Biochemist: A phenylalanine with a tyrosine one helical turn away makes an aromatic patch on our target, a coiled-coil domain-containing protein from Aphidomorpha. The binder is a 91-residue miniprotein.

Target: MSEKDIARQVLRGYIDREIDLENQLKEILIRHKTKAVVENGDFFKIRREQMEKQKKIAKKRNDTFLKDLEHTTAKLRASLACDDLTDKKLDNERKKFTDYIRQTRKQSV

Starting binder: SKLKIKIKIKFKKDKNGNPQAIITITRGDDEFTFTFTLTDEIIDAGLDGTFTVEQLKDLIKNAKIKSSKGTIPEEVKQALLVILVRLFPLV

Predicted starting complex, target first:
């Protein structure tokens, strides 16, 4: 199995859902553009409503992902003896990461 | 019986000077290495606290993966996501 196939498997649940939603949105936008030529005043309202719907979908997706992540963390600690996935270890790695990207940003300025 | 998960994270630059985060996850005898190239957009989102799930998906999609096994176990995928969300807190 190629490395690209493995990357798709890691993202499976999120990428497939995102692609489906994006395609549905494109189809809706194409149909509304055809009608919006007739009703120009409604175009901005429809666009605003679609943006708000997209924001709600993104928020629900984030909330669902975070709930799944919390549940998965508990399962990993219980079933896999994941001593390295403690809050202390991960907070230390986040601090190192933040220092690294700050230094990288300073070098590019 | 429980399999032990170990993580190792390195920060370096590639040969072109591009910043990278390299996450190695070991599950028993199997080793999985994920290399993420950190674009200016990703770095800015991390510093500004504006990182999104869409950017997380793009980061993972563009990752280089080395695996001692052909298939990545679900537990390794979940460990990777836990690490990434800690490194890049979502908005």

Structural biologist: Every structure and binding outcome here is computed, not measured. Mutations are always in the binder, and the partners they touch belong to the target. The starting design is the current lead until a variant beats it.

Biochemist: Lys4 grazes Ala81 and Asp83, while Phe11, on the first strand, packs against Lys96, Phe97 and Tyr100. What is your verdict on Lys4→Arg + Phe11→Ile?

Structural biologist: Unfavourable; predicted binding goes down. No reliable pose emerges. Isoleucine may be a poor substitute for a flat ring against this patch, though arginine could contribute.

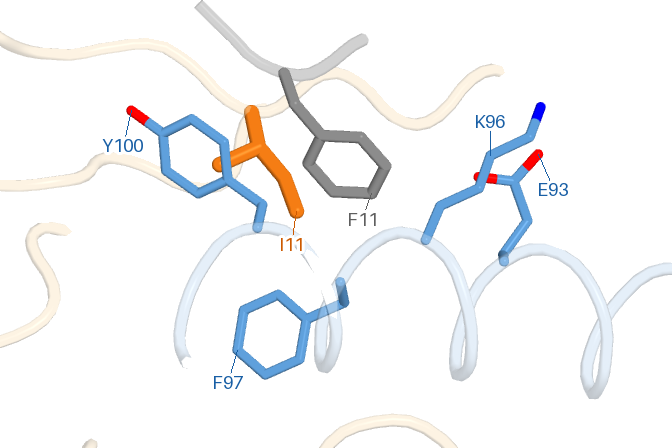
Phe11→Ile near target Lys96, Phe97 and Tyr100, with the old side chain gray, the new one orange and target residues blue. Dashes in these pictures mark polar contacts in a single prediction; the discussion ignores those that don't recur across predictions.

Biochemist: Lys57, in the second helix, touches Tyr14 and Ile15 and salt-bridges Glu18; loop residue Ile72 touches Ile6. Lys57→Asp + Ile72→Phe: good idea or bad?

Structural biologist: Neither, really. Predicted binding holds steady. Asp57 pairs with Arg12 and Phe72 rests on Glu3, so new contacts may simply replace old ones.

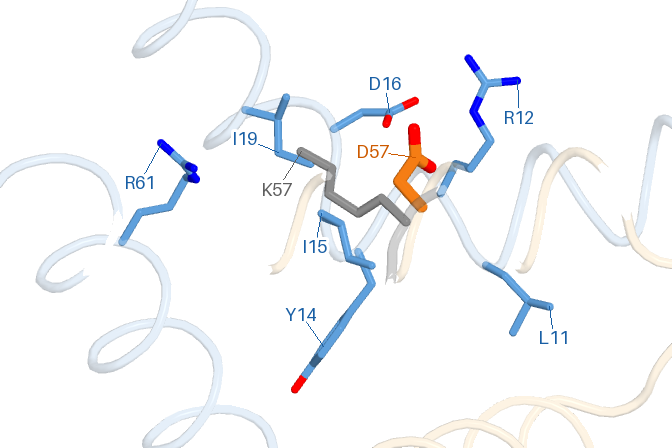
Lys57→Asp near target Arg12, Tyr14 and Ile15.

Biochemist: Lys2 lies against Ser79, and Glu75, in the third helix, against Leu80. Would Lys2→Arg + Glu75→Asp make binding worse or better?

Structural biologist: Neither, in the model. Arg2 hydrogen-bonds to the Ala81 backbone, while the shorter Asp75 has no stable partner. Gain and loss may cancel.

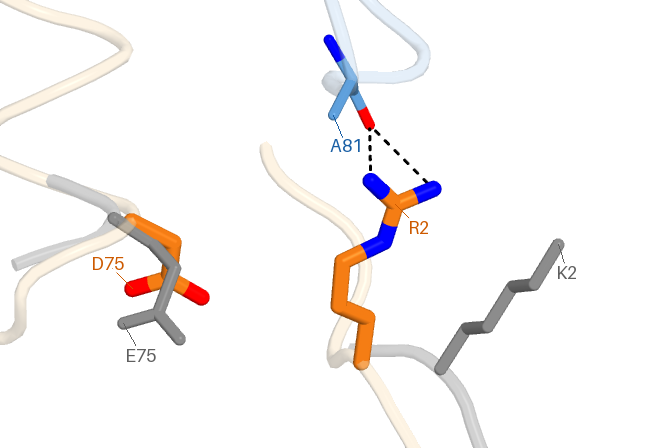
Lys2→Arg + Glu75→Asp near target Ala81, with the old binder overlaid on the new pose.

Biochemist: Strand residue Ile9 packs on Glu93, and helical Ile83 on Leu85. Does Ile9→Val + Ile83→Arg raise, lower or preserve binding?

Structural biologist: Lowers it, by prediction, leaving no dependable pose. A charge beside the target's leucine is a plausible cause, but so is shortening position 9.

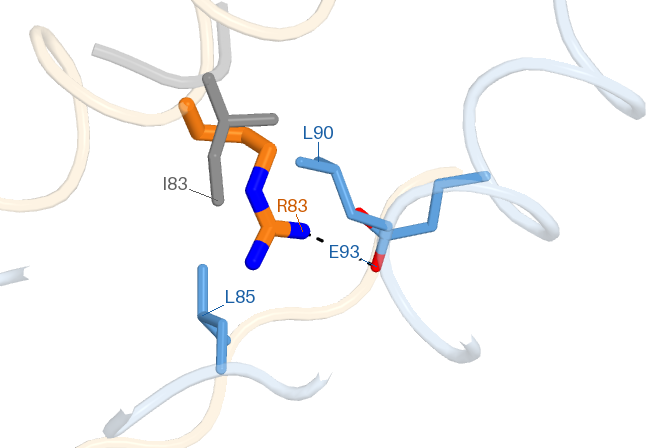
Ile83→Arg near target Leu85, Leu90 and Glu93.

Biochemist: Phe11 lies on the aromatic patch, and Gln20, on the second strand, just brushes Tyr100. Your verdict on Phe11→His + Gln20→Ile?

Structural biologist: Neutral; predicted binding is flat. His11 loses Lys96 but keeps Phe97 and Tyr100, and Ile20 remains marginal. Another modest, flat ring seems to suffice.

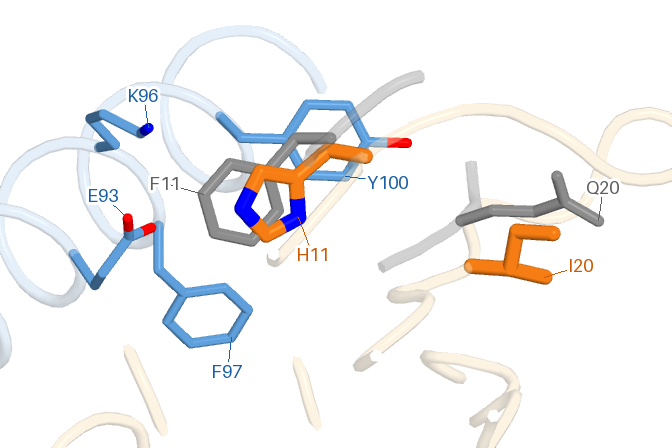
Phe11→His + Gln20→Ile near target Phe97 and Tyr100.

Biochemist: At the same positions, with the same original contacts, is Phe11→Trp + Gln20→Met a good idea?

Structural biologist: A bad one; predicted binding drops, and the pose is uncertain. Tryptophan may be too large, which would make size matter alongside flatness, though methionine isn't excluded.

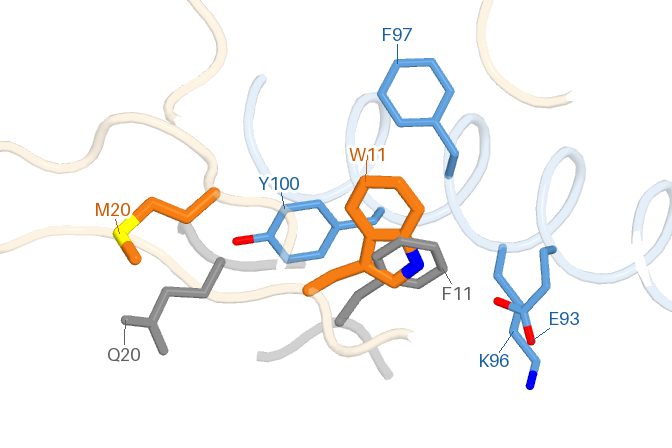
Phe11→Trp + Gln20→Met near target Lys96, Phe97 and Tyr100.

Biochemist: Ile9 rests on Glu93, and Ala79, in the third helix, skims Leu76 and Leu85. Would Ile9→Asn + Ala79→Asn be worse or better?

Structural biologist: Worse, as modelled, with no trustworthy pose. Polar amides probably suit this nonpolar packing poorly. Both replacements of Ile9 come in losing variants, but neither comes alone.

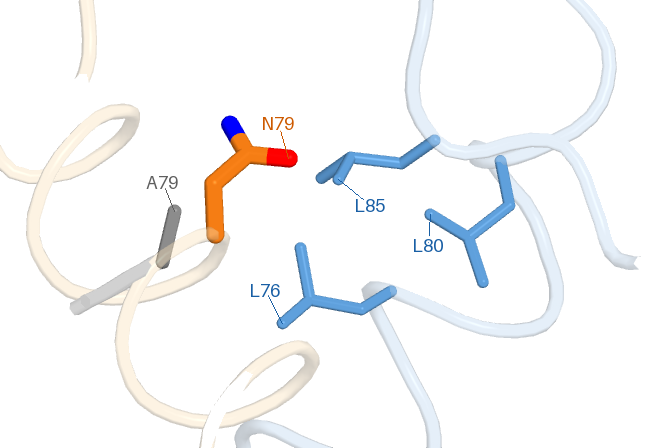
Ala79→Asn near target Leu76, Leu80 and Leu85.

Biochemist: Lys57 still contacts Tyr14, Ile15 and Glu18, and terminal Val91 grazes Asn62. Consider Lys57→Ala + Val91→Pro. What happens to binding?

Structural biologist: It is predicted to rise, and this becomes the current lead. Ala57 and Pro91 make only light contacts, but binder Pro89 now packs on Arg94 and binder Leu90 on Asn62. Proline may steady the tail, although those contacts also appear in the neutral Asp57 variant. The lysine's salt bridge looks dispensable.

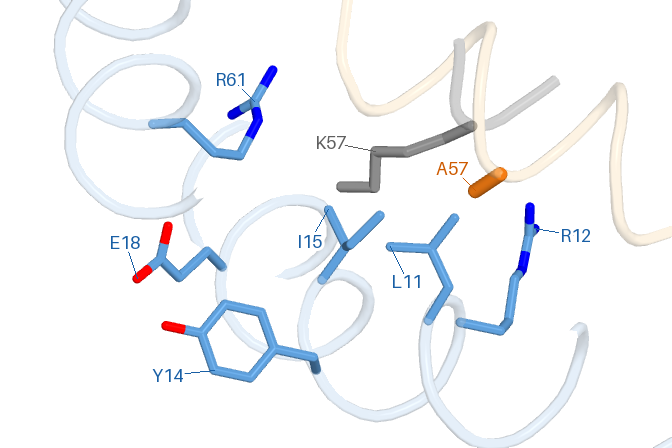
Lys57→Ala near target Tyr14, Ile15 and Glu18.

Biochemist: Strand residue Ile5 packs on Leu80 and Cys82 and pairs backbones with Ala81. Leu87, ending the third helix, touches Glu93 and Phe97. Your verdict on Ile5→Met + Leu87→Ile?

Structural biologist: Unfavourable; predicted binding falls. Met5 keeps the same contacts. Ile87 keeps Phe97 but trades Glu93 for a backbone hydrogen bond to Arg94, while binder Pro19 leaves Tyr100 and Thr104. Branching near the backbone at 87 may disturb the fit.

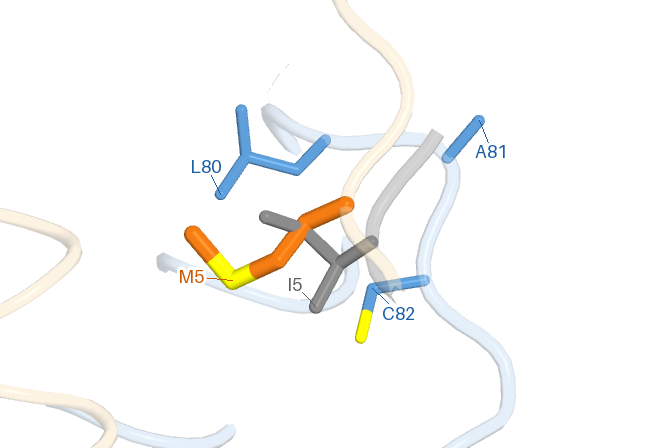
Ile5→Met near target Leu80, Ala81 and Cys82.

Biochemist: Val53, in the second helix, contacts Ile15, Asn62 and Phe65; loop residue Phe88 packs on Phe97. Val53→Leu + Phe88→Ile: good idea or bad?

Structural biologist: Good; predicted affinity rises greatly, making this the current lead. Leu53 keeps Ile15 and Phe65 and reaches Arg61 instead of Asn62. Ile88 retains Phe97, and binder Val82 gains Leu69. Leucine's longer reach and a slimmer residue at 88 may both help the helices nest.

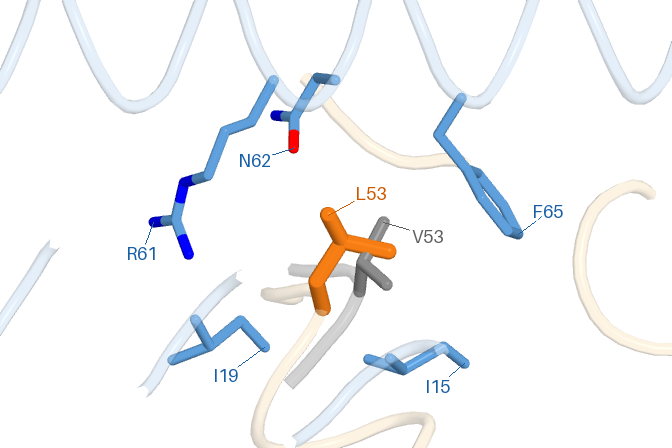
Val53→Leu near target Ile15, Arg61 and Phe65.

Biochemist: Lys4 only skims Ala81, and Lys64, on the fourth strand, has no lasting partner. Would Lys4→Glu + Lys64→Asp be worse or better?

Structural biologist: Far worse, in the prediction, with no credible pose. The contacts don't explain it; reversing both charges might affect the fold or longer-range attraction.

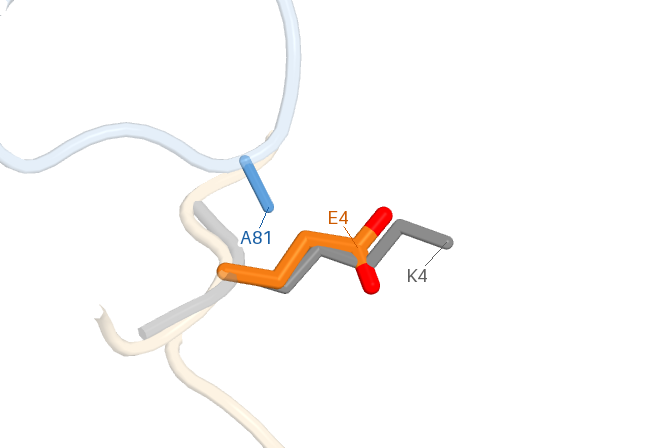
Lys4→Glu near target Ala81.

Biochemist: Arg86, in the third helix, salt-bridges Asp87 and Asp91 and packs on Leu90, though it lies near positive Arg77. Ile88 touches Phe97. Does Arg86→Asn + Ile88→Val raise, lower or preserve binding?

Structural biologist: Lowers it sharply, as computed. Asn86 keeps Leu90 and gains a backbone hydrogen bond to Arg94, and Val88 still touches Phe97. The salt bridges vanish, which is the likeliest cause, though valine also offers less surface.

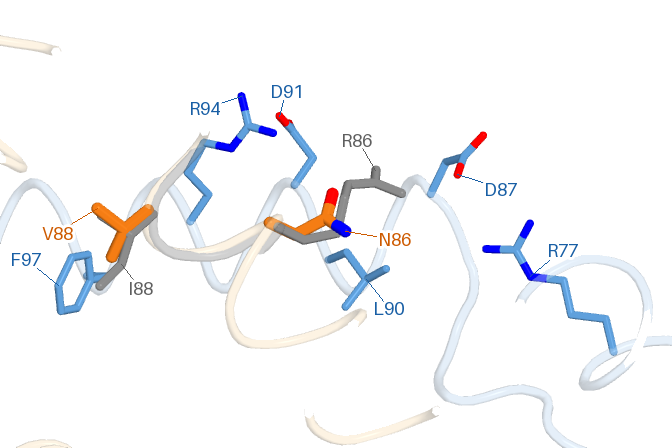
Arg86→Asn + Ile88→Val near target Asp87, Asp91 and Phe97.

Biochemist: Helical Ile60 touches Leu11, and strand residue Ile65 touches the target's Lys4. Your verdict on Ile60→Met + Ile65→Leu?

Structural biologist: Neutral; predicted binding is about level. Neither new residue holds a contact, suggesting that the target's N-terminal stretch contributes little here.

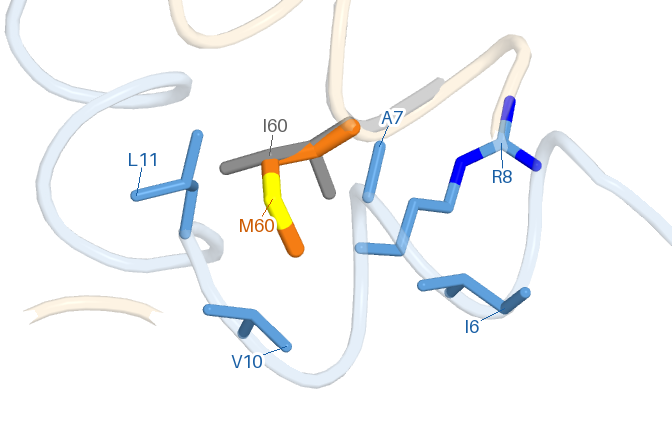
Ile60→Met near target Ala7, Val10 and Leu11.

Biochemist: Ile5 still lies along Leu80, Ala81 and Cys82, and Ile65 against the target's Lys4. Is Ile5→Met + Ile65→Val a good idea?

Structural biologist: Yes; predicted affinity rises, and it becomes the current lead. Met5 keeps its predecessor's partners, Val65 has none, and binder Glu75 regains Leu76. Flexible methionine might fit the target loop better, but the contacts don't settle it. This does shift suspicion for the earlier Met5 variant toward Ile87.

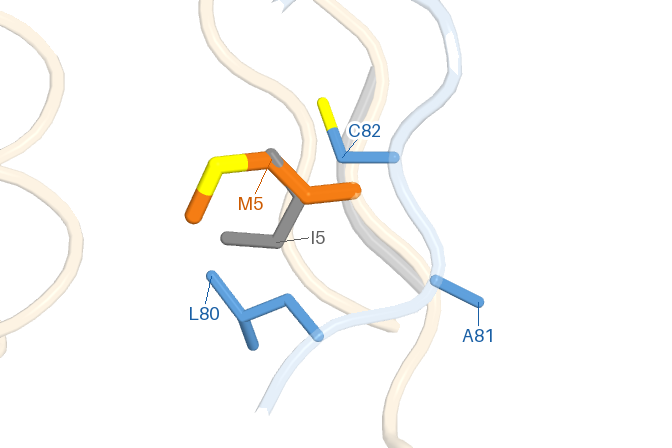
Ile5→Met beside target Leu80, Ala81 and Cys82.

Biochemist: Lys13, on the first strand, hydrogen-bonds to Gln107, and Leu87 packs on Glu93 and Phe97. Would Lys13→Pro + Leu87→Ile be worse or better?

Structural biologist: Much worse, as modelled. Ile87 keeps both partners, but Pro13 only grazes Tyr100. Binder Lys12 loses its backbone hydrogen bond to Tyr100, and binder Leu56 leaves Phe65. Proline may distort the strand, and Ile87 is again suspect.

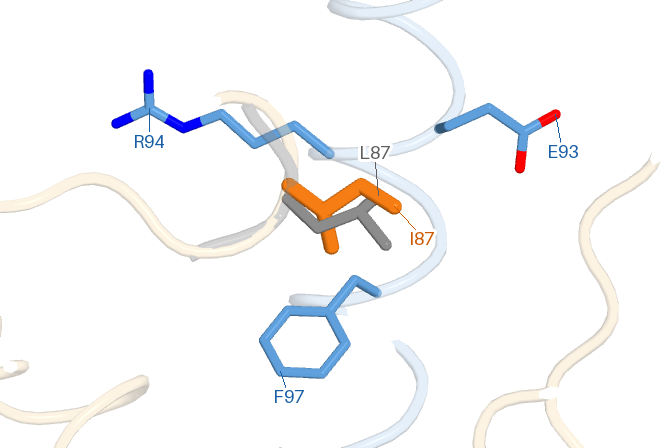
Leu87→Ile near target Glu93, Arg94 and Phe97, with the old binder overlaid on the new pose.

Biochemist: Leu56, in the second helix, packs on Phe65, and Pro89, in the tail, on Arg94. Consider Leu56→Val + Pro89→Asp. Which way does binding go?

Structural biologist: Steeply down, by prediction. Val56 touches Ile15 instead, Asp89 stays against Arg94, and binder Ile88 loses Phe97. A shorter side chain and a looser tail may weaken the grip on both target phenylalanines.

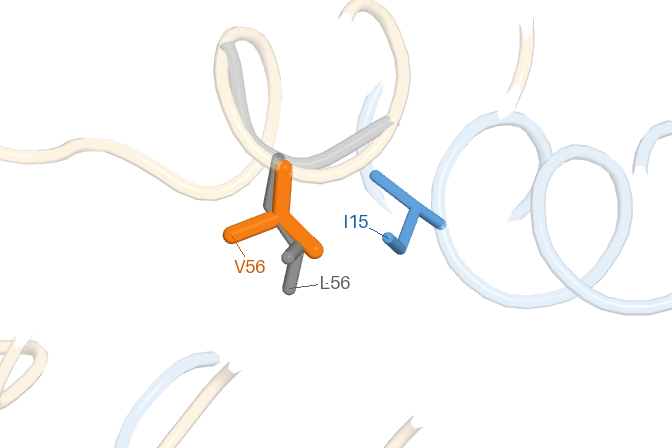
Leu56→Val near target Ile15, with the old binder overlaid on the new pose.

Biochemist: Leu81 and Val85, a turn apart in the third helix, both pack on Phe65 and Leu69. Your verdict on Leu81→Lys + Val85→Met?

Structural biologist: Strongly unfavourable; predicted binding plunges and no convincing pose remains. Lysine would bury a charge against a greasy surface, and methionine may crowd it.

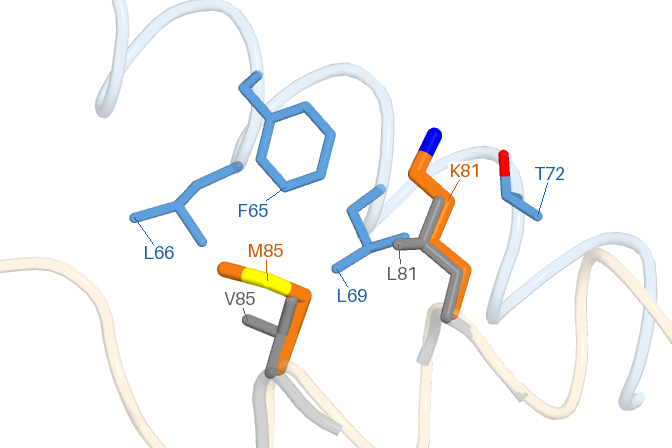
Leu81→Lys + Val85→Met near target Phe65 and Leu69, with the variant overlaid on the earlier design's pose.

Biochemist: Gln78, in that same helix, rests on Thr72 and Leu76, and Leu87 on Glu93 and Phe97. Gln78→Trp + Leu87→Glu: good idea or bad?

Structural biologist: Bad; predicted binding drops heavily, without a reliable pose. Glu87 would put negative charge beside Glu93 and a nonpolar ring, and tryptophan may not fit.

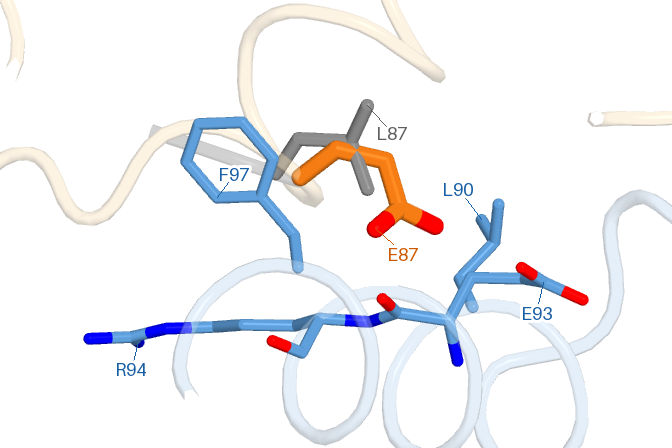
Leu87→Glu near target Glu93 and Phe97, with the variant overlaid on the earlier design's pose.

Biochemist: Loop residue Asp29 has no stable partner, and Pro91 makes a backbone hydrogen bond to Asn62. Would Asp29→Lys + Pro91→Val be worse or better?

Structural biologist: Far worse, in the model. Lys29 finds no steady partner either, Val91 loses the hydrogen bond, and binder Leu90 leaves Asn62. That fits proline organizing the tail, though the charge reversal could also matter.

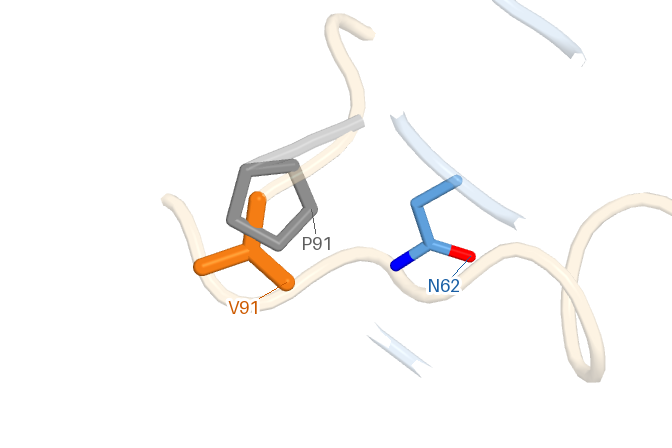
Pro91→Val near target Asn62.

Biochemist: Which design comes out best?

Structural biologist: The one carrying Ile5→Met + Val53→Leu + Lys57→Ala + Ile65→Val + Phe88→Ile + Val91→Pro. Its modelled interface is confident, and its predicted binding far exceeds the starting design's.

Final binder: SKLKMKIKIKFKKDKNGNPQAIITITRGDDEFTFTFTLTDEIIDAGLDGTFTLEQLADLIKNAKVKSSKGTIPEEVKQALLVILVRLIPLP

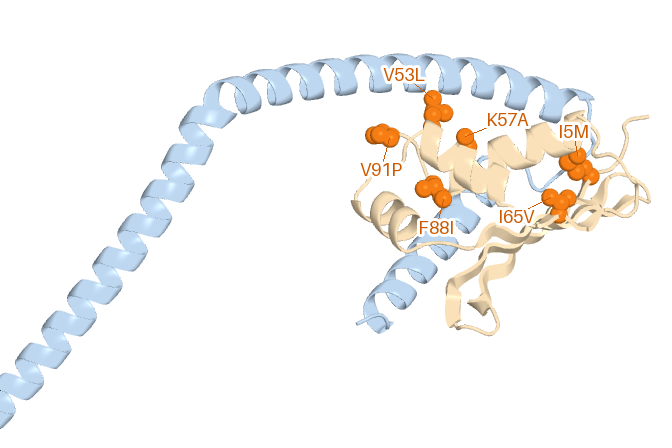
The final complex, with the target pale blue, the binder pale orange and side chains that differ from the start as orange spheres.

Biochemist: So what does this target want?

Structural biologist: The predictions favor well-fitted nonpolar side chains on two patches. Target Phe97 and Tyr100 suit a modest ring at binder position 11, with Leu87 and Ile88 against Phe97. Target Phe65 and Leu69 suit leucines at binder positions 53, 56 and 81, with valine at 85.

Around these, they favor binder Met5 along the target's Leu80–Cys82 loop, Ile9 against Glu93, Arg86 between the target's Asp87 and Asp91, and a tail holding Pro89 and Pro91. Contacts from binder positions 57, 60 and 65 seem expendable.

They argue against charges on the hydrophobic patches, isoleucine or tryptophan at 11, isoleucine at 87, proline at 13, and making binder Lys4 and Lys64 acidic together. Because the mutations come in pairs, each single-position preference remains an inference.